# Minibinder substitutions against a putative aspartyl protease

The target is a putative aspartyl protease from Chamaesiphon.

Target sequence: MINGIVIGRQPQVKVLVRISGYPDLEIGCVINTGFEGALTLPVAAIAKLQLPYVATINSNLANDENLPTPVHRATVVWDGVELEVPVLAMGRRPQVGTLLLNNCNLNIDFSDGSILSIEAL

Starting minibinder sequence: SFEKLKEVMLEEFEEFKDAVLEFFGDEGKEELKKLFEEKKEELKELLDEAIANQSYKKMADAQDEKFQQVIEELKDSPKYDAFADWFDSQ

Modelled complex:
Amino acid sequence: MINGIVIGRQPQVKVLVRISGYPDLEIGCVINTGFEGALTLPVAAIAKLQLPYVATINSNLANDENLPTPVHRATVVWDGVELEVPVLAMGRRPQVGTLLLNNCNLNIDFSDGSILSIEAL
Amino acid sequence: SFEKLKEVMLEEFEEFKDAVLEFFGDEGKEELKKLFEEKKEELKELLDEAIANQSYKKMADAQDEKFQQVIEELKDSPKYDAFADWFDSQ
């Protein structure tokens, strides 16, 4: 079970990123149920962490435009399980999408300071 | 398209510049502006080469390289640890 918190009406959760040779890094992420991937990171964070490039894909924007978007890979620890996930190089805030939330119950009370829960089904 | 991605990458570089300048304020601002201008021009050249080669990977490599070079220059500042903490909390 993973717990997060609502701050500024945004549901947030910490994601552990594992980089070989370094202690695990906690990254604060906004949960975005409208994002079909696993994780987004700002470009500066991807560069700082030197995450390996995988491919460039088209991703749909809210304005119905397709934008080529670089994809990197990261090892994360999610609900105690080590996973390799795609990381899209986009946005100003790290985001968690439905690929990571797959087969989970997400329970959110949208009130600042409320604890949210993510539990495997 | 390649040209759309170039536009976005240059915009992302400008946004990074704006964040760094906001944190560092007036101290060393002209030196930082000069650094960012130099790296932006280098990025444009690398992106144009990547487009000529029809390579999204080379575009991504160029972006990663120039962001990393700026980050490495910022590590020389005594304010870097405070910047990194501030930036990670945004």
């Amino acid at each position: 079970m993973i717990n997060g918190i609502v701050i500024g009406r945004q549901p947030q959760v910490k994601v552990l990123v594992r980089i070989s040779g370094y202690p695990d890094l906690e990254i604060g992420c906004v949960i975005n149920t409208g994002f079909e991937g696993a994780l987004t990171l700002p470009v500066a964070a991807i560069a700082k962490l030197q995450l390996p490039y995988v491919a460039t894909i088209n991703s749909n924007l809210a304005n119905d435009e397709n934008l080529p978007t670089p994809v990197h890979r990261a090892t994360v620890v999610w609900d105690g399980v080590e996973l390799e996930v795609p990381v899209l190089a986009m946005g100003r805030r790290p985001q968690v999408g439905t690929l990571l939330l797959n087969n989970c119950n997400l329970n959110i009370d949208f009130s600042d300071g409320s604890i949210l829960s993510i539990e495997a089904l | 398209s390649f040209e759309k991605l170039k536009e976005v990458m240059l915009e992302e570089f400008e946004e990074f510049k704006d964040a760094v300048l906001e944190f560092f304020g007036d101290e060393g601002k002209e030196e930082l502006k000069k650094l960012f201008e130099e790296k932006k021009e280098e990025l444009k050249e690398l992106l144009d080469e990547a487009i000529a080669n029809q390579s999204y990977k080379k575009m991504a490599d160029a972006q990663d390289e120039k962001f990393q070079q700026v980050i490495e220059e910022l590590k020389d500042s005594p304010k870097y640890d405070a910047f990194a903490d501030w930036f990670d909390s945004q």

All structures and outcomes described here are a model's predictions, untested by experiment.

## Trial 1: glutamate 15 to tyrosine, tyrosine 56 to asparagine, lysine 57 to phenylalanine

With these three substitutions, the binder ranks far lower than the starting design, which remains the incumbent, the running best on which each trial builds. Originally, binder Glu15 forms a salt bridge with target Arg92, binder Tyr56 rests on target Thr56 and Pro68, and binder Lys57 lies against target Tyr53. The model cannot place the variant reliably. Losing both a charge pair and an aromatic contact is a plausible cause, but the individual effects cannot be separated.

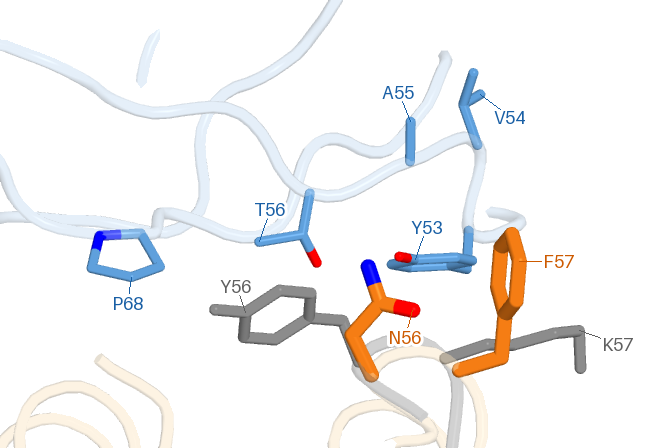
Tyrosine 56 to asparagine and lysine 57 to phenylalanine, overlaid on the earlier pose near target Tyr53, Thr56 and Pro68, with old side chains gray, new ones orange and target residues blue. These views use one predicted model apiece and draw its polar contacts as dashes; the text follows the consensus of the predictions, so the two can differ.

## Trial 2: aspartate 88 to phenylalanine

Phenylalanine at position 88 ranks higher, and the variant becomes the incumbent. In the binder's fourth helix, Asp88 pairs with the charge of target Lys48, whereas the new ring lies against target Ala44, Ala45 and Lys48. Two alanine methyl groups and the hydrocarbon stem of a lysine offer a nonpolar surface, and covering it appears to be worth more than the salt bridge.

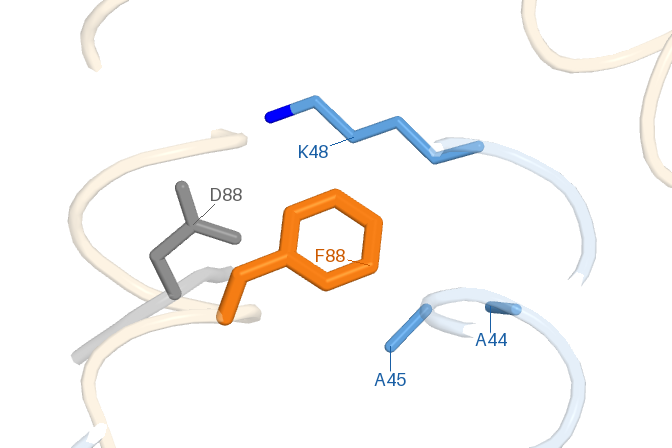
Aspartate 88 to phenylalanine, with target Ala44, Ala45 and Lys48.

## Trial 3: phenylalanine 67 to tyrosine

By the model, tyrosine here makes the design less likely to bind, so phenylalanine stays. Either ring reaches from the binder's third helix to target Val43 and Ala44, and the contacts alone do not explain the drop. The added hydroxyl may be awkward to accommodate at the tip of so large a ring.

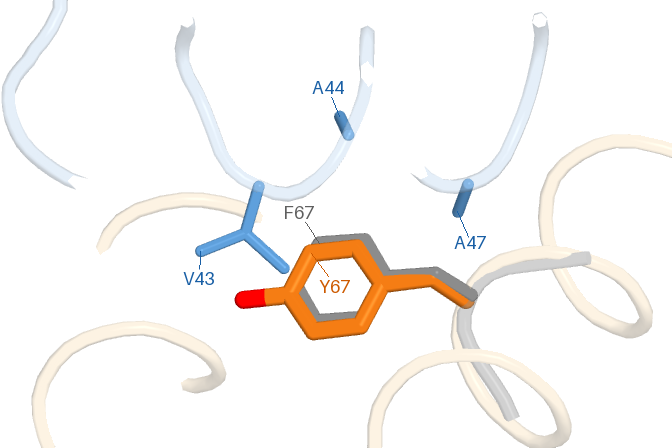
Phenylalanine 67 to tyrosine, beside target Val43, Ala44 and Ala47.

## Trial 4: tyrosine 80 to aspartate

The aspartate variant ranks far lower and is dropped. Tyr80, in the binder's fourth helix, only grazes target Lys48. Aspartate finds no lasting partner on the target despite its complementary charge, and binder Phe88 loses contact with target Ala44. The tyrosine may therefore help position its helix, a role that a short, charged side chain would fill poorly.

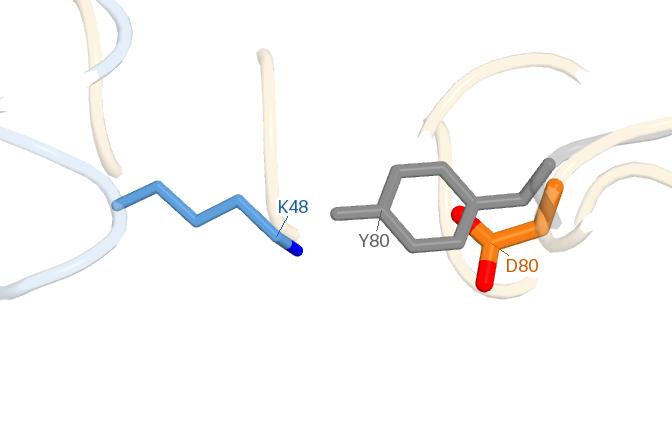
Tyrosine 80 to aspartate, with target Lys48.

## Trial 5: glutamine 68 to leucine

Leucine leaves the ranking essentially unchanged and is not adopted. From the binder's third helix, Gln68 touches target Ala47 and hydrogen-bonds to its backbone. A leucine side chain cannot make that bond, but it meets both Ala47 and Gln50 of the target, so the loss and gain may cancel.

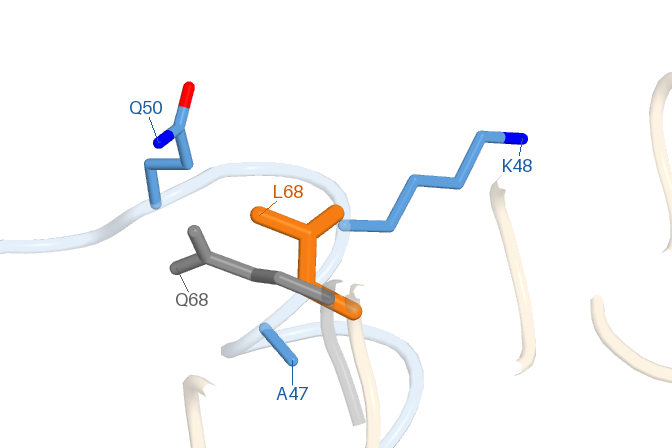
Glutamine 68 to leucine, near target Ala47, Lys48 and Gln50.

## Trial 6: glutamate 12 to methionine

This substitution makes binding far less likely, by the model, and the incumbent stands. Glu12, in the binder's first helix, has only glancing contact with target Val43, Ala89 and Met90. Methionine might seem suited to those nonpolar neighbours, yet the model settles on no dependable arrangement of the complex. The sparse original contacts do not account for so large an effect.

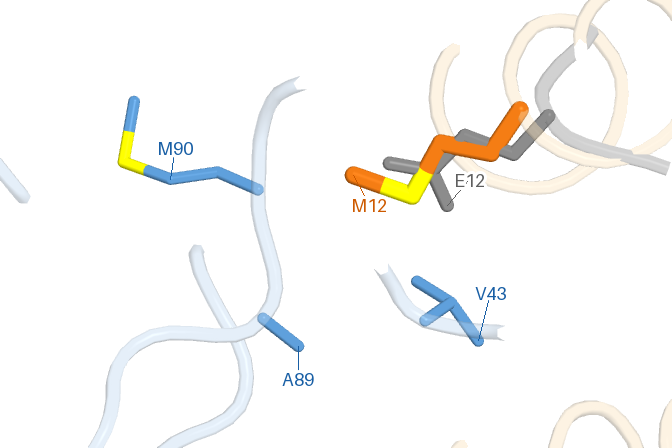
Glutamate 12 to methionine, with target Val43, Ala89 and Met90.

## Trial 7: alanine 60 to isoleucine

Isoleucine at position 60 ranks far lower, and alanine is retained. Both residues sit against target Tyr53 and Pro70 from the binder's third helix. Nearby, target Pro68 loses its contact with binder Tyr56 and gains one with binder Lys4. Isoleucine branches close to the backbone, and bulk there may nudge the helix out of its preferred fit.

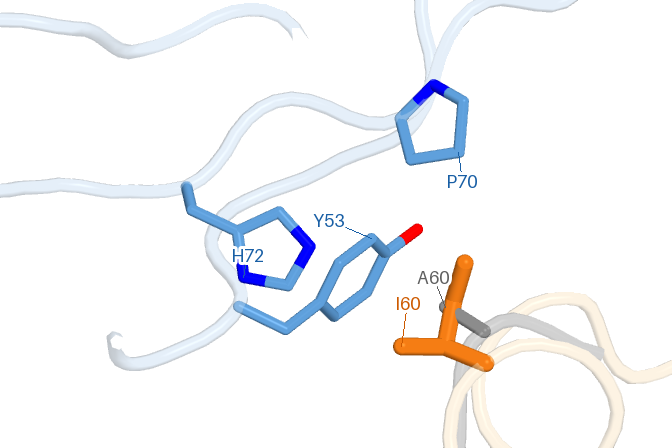
Alanine 60 to isoleucine, beside target Tyr53, Pro70 and His72.

## Trial 8: serine 1 to leucine, tyrosine 80 to glutamine, phenylalanine 88 to tryptophan

Together these substitutions rank far lower, and none is kept. In the incumbent, Ser1 brushes target Pro68, Tyr80 brushes target Lys48, and Phe88 covers target Ala44, Ala45 and Lys48. The variant's placement is too uncertain to assign contacts. Removing binder Tyr80 is a reasonable suspect given trial 4, although the larger ring at position 88 or the new terminal residue could contribute.

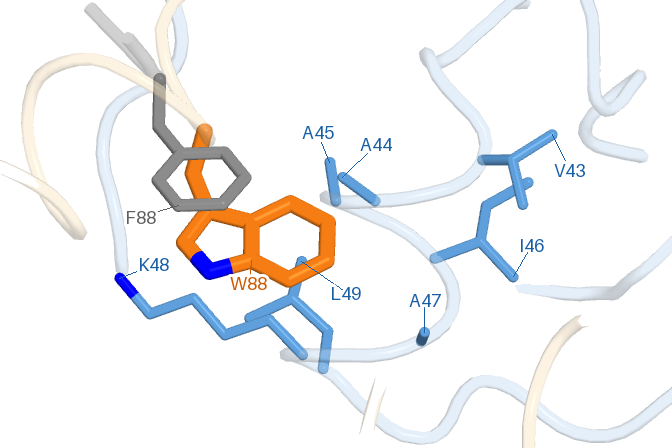
Phenylalanine 88 to tryptophan, overlaid on the earlier pose beside target Val43 through Leu49.

## Trial 9: alanine 84 to tryptophan

With tryptophan at position 84, the design ranks far higher and takes over as incumbent. Ala84, in the binder's fourth helix, scarcely reaches target Lys48, while the broad indole ring lies against both Lys48 and Ala44 of the target.

Other contacts form too: binder Glu12 with target Val43, binder Ile71 with target Ala47, and a fuller one between binder Tyr80 and target Lys48. In exchange, binder Gln68 loses its hydrogen bond and binder Phe88 leaves target Ala44. The tryptophan seems to fill unused space and help the binder settle against the target helix.

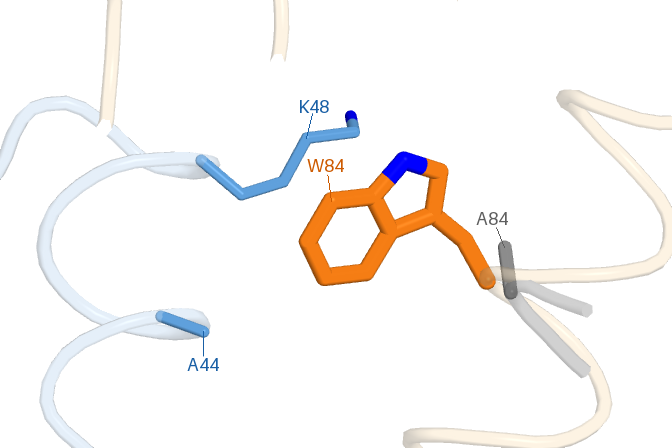
Alanine 84 to tryptophan, with target Ala44 and Lys48.

## Trial 10: alanine 60 to leucine

The leucine variant ranks about level with the incumbent, so alanine stays. Leucine keeps the contact with target Pro70, but binder positions 57 and 60 both lose target Tyr53. Binder Leu5 shifts from target Pro68 to target Leu67, and at target Ala47, binder Gln68 regains its hydrogen bond while binder Phe67 loses contact. Leucine branches farther from the backbone than isoleucine, which may explain why it is tolerated, though the incumbent has also changed since trial 7.

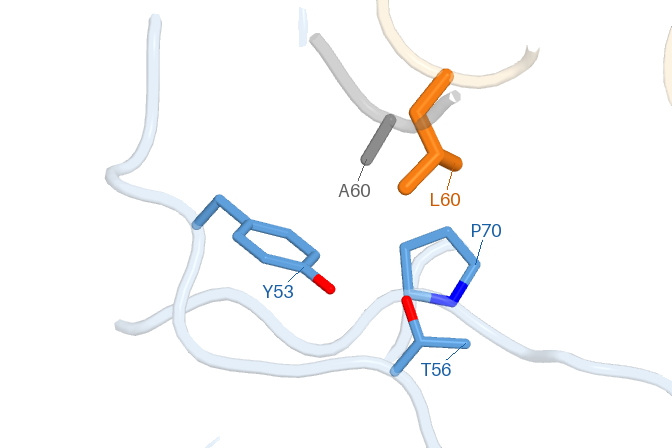
Alanine 60 to leucine, near target Tyr53, Thr56 and Pro70.

## Trial 11: alanine 60 to methionine, glutamine 68 to methionine, isoleucine 71 to valine

These third-helix substitutions rank lower and are set aside. Binder Met60 keeps target Pro70 but loses Tyr53, binder Met68 touches target Gln50 as well as Ala47, and the shorter binder Val71 reaches target Lys48 but no longer Ala47. Binder Tyr56 and Lys57 also part from target Thr56 and Tyr53, respectively. Thinner packing along the helix may explain the decline, with no single substitution identifiable as the cause.

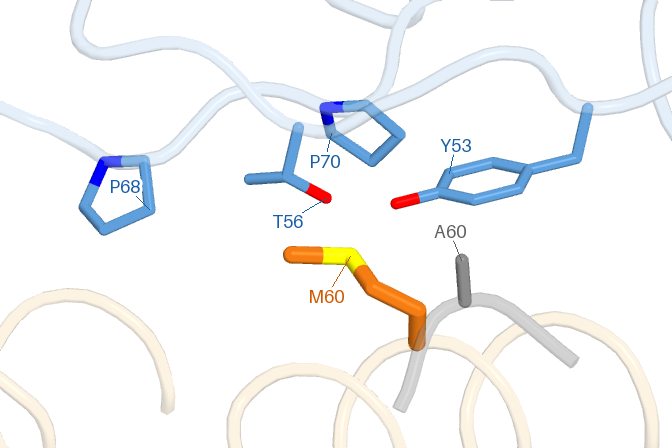
Alanine 60 to methionine, with target Tyr53, Thr56, Pro68 and Pro70.

## Trial 12: glutamate 15 to aspartate, aspartate 64 to isoleucine, phenylalanine 67 to leucine

The model finds this combination more likely to bind, and all three substitutions enter the incumbent. Binder Glu15 by now touches target Arg92 without a salt bridge, and the shorter aspartate restores that pairing. In the binder's third helix, Asp64 hardly meets target Ala47, whereas isoleucine fits against target Ala47 and His72. Binder Leu67 keeps target Val43 and Ala47 but gives up Ala44.

Binder Trp84 also loses target Ala44, while binder Gln68 recovers its bond to the target backbone. Better charge pairing and added nonpolar contact could both help, but the gain belongs to the set.

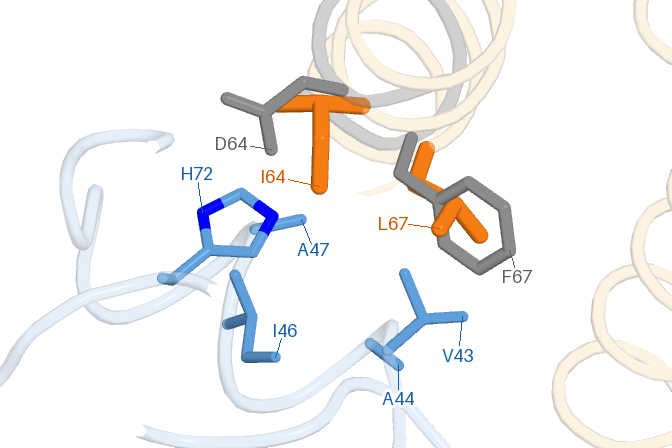
Phenylalanine 67 to leucine and aspartate 64 to isoleucine, near target Val43, Ala44, Ala47 and His72.

## Trial 13: aspartate 18 to glutamate

Lengthening this side chain makes little difference to the ranking, and the incumbent holds. Binder Asp18 has no persistent target contact, while glutamate reaches target Arg92 to form a salt bridge. That arginine already pairs with binder Asp15, so a second acidic partner may add little.

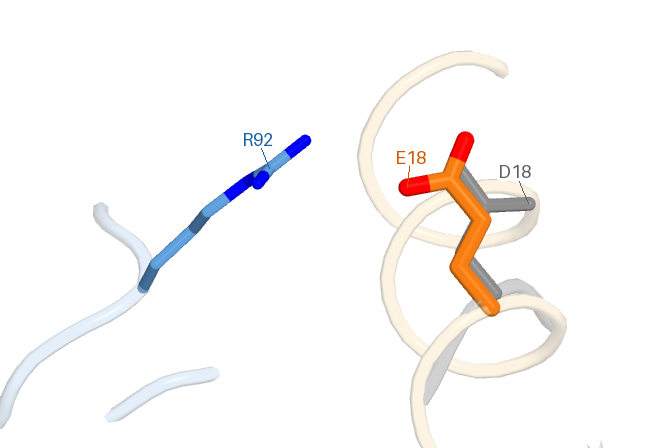
Aspartate 18 to glutamate, with target Arg92.

## Trial 14: serine 1 to phenylalanine, glutamate 12 to isoleucine, isoleucine 64 to tryptophan

This trio ranks far lower and is discarded. The incumbent's Ser1 skims target Asn66 and Pro68, its Glu12 rests on target Val43, and its Ile64 meets target Ala47 and His72. No trustworthy complex emerges for the variant. Replacing binder Glu12 echoes trial 6, and tryptophan may overcrowd position 64, but neither explanation is isolated here.

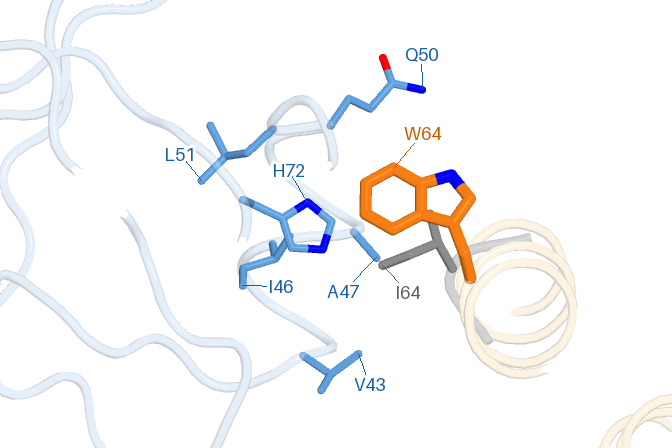
Isoleucine 64 to tryptophan, among target Val43, Ile46, Ala47, Gln50, Leu51 and His72.

## Trial 15: glutamate 73 to leucine

Predicted binding is about as likely with leucine as with glutamate, and the substitution is not kept. Neither residue, in the binder's third helix, maintains contact with the target, which is consistent with the neutral result.

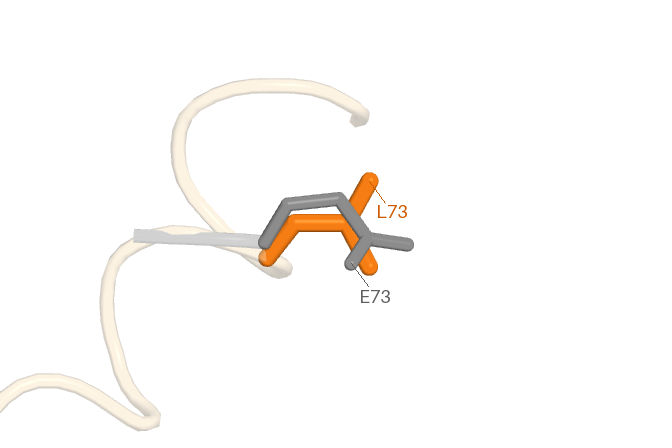
Glutamate 73 to leucine, with no target residue near enough to draw.

## Trial 16: aspartate 26 to leucine, leucine 67 to histidine, phenylalanine 87 to tyrosine

The ranking hardly moves with these substitutions, leaving the incumbent in place. Binder position 26, in a loop, engages the target in neither form. Histidine at binder position 67 keeps target Val43 and trades Ala47 for Ala44. Binder Phe87 spans target Pro42, Ala44 and Ala45, of which tyrosine retains only Ala44, and binder Trp84 regains that same alanine. These gains and losses may offset one another.

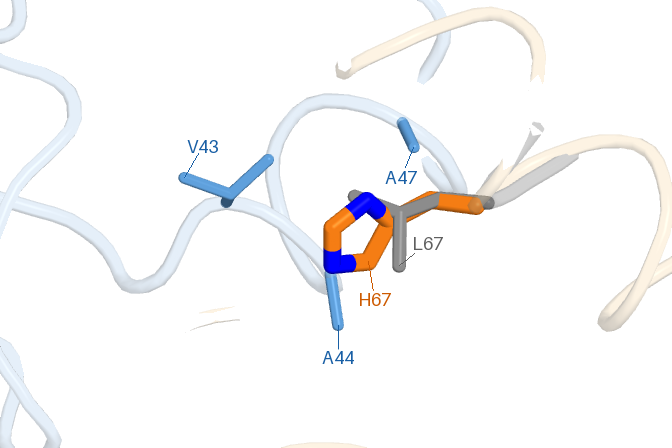
Leucine 67 to histidine, beside target Val43, Ala44 and Ala47.

## Trial 17: serine 1 to methionine

Methionine at the binder's first position ranks on a par with serine and is not carried forward. It replaces light contact with target Asn66 and Pro68 with firmer contact at Pro68. Chain ends are often mobile, which may limit the value of packing there.

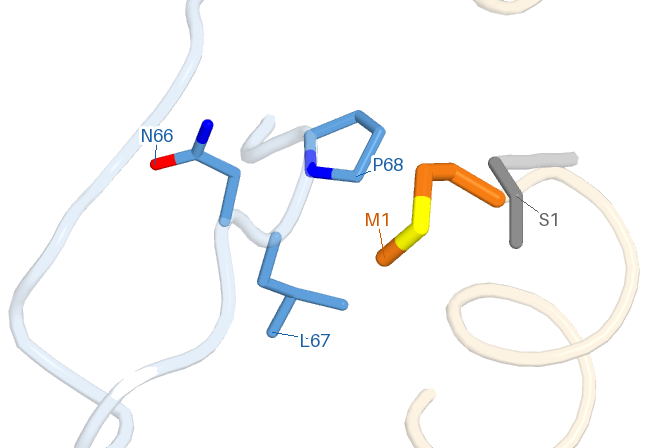
Serine 1 to methionine, near target Asn66, Leu67 and Pro68.

## The final design and what the target favors

The best design overall is the incumbent from trial 12, which ranks far higher than the start. It carries glutamate 15 to aspartate, aspartate 64 to isoleucine, phenylalanine 67 to leucine, alanine 84 to tryptophan and aspartate 88 to phenylalanine.

Final sequence: SFEKLKEVMLEEFEDFKDAVLEFFGDEGKEELKKLFEEKKEELKELLDEAIANQSYKKMADAQIEKLQQVIEELKDSPKYDAFWDWFFSQ

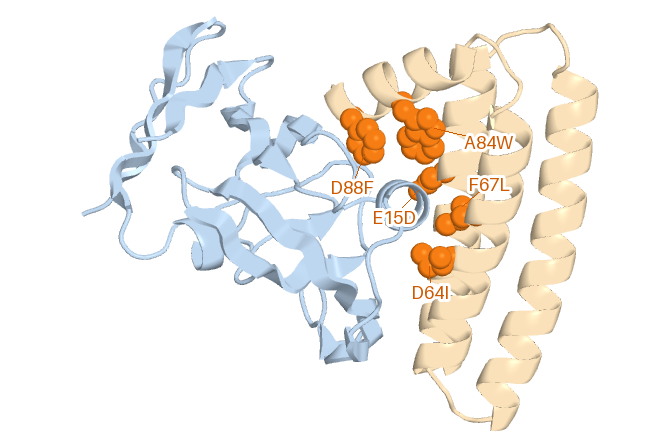
The whole final complex, with the target pale blue, the binder pale orange and side chains that differ from the start as orange spheres.

Above all, the predictions favor nonpolar coverage of the target helix from Val43 to Leu49. The clearest evidence is for aromatic side chains at binder positions 84 and 88, each beneficial as a single substitution. In the confidently modelled final interface, binder Trp84 joins Tyr80 and Ile71 around target Lys48. Binder Phe88 reaches target Leu25, Ile27, Ala45, Lys48 and Leu49, and shares a backbone hydrogen bond with target Gly28. Binder Phe16 and Phe87 cover target Ala44.

Medium-sized aliphatic residues at binder positions 64 and 67 are favored as a set with Asp15, which pairs with target Arg92. Elsewhere, binder Leu5, Val8, Tyr56, Lys57 and Ala60 cover the target surface around Tyr53, Leu67, Pro68 and Pro70.

The predictions favor keeping binder Glu12 and Tyr80, even though their contacts look modest. They disfavor tyrosine at binder position 67 and isoleucine at position 60, where alanine suffices and leucine is tolerated. An extra contact at the binder's amino terminus or a second acid beside target Arg92 brings no clear predicted benefit.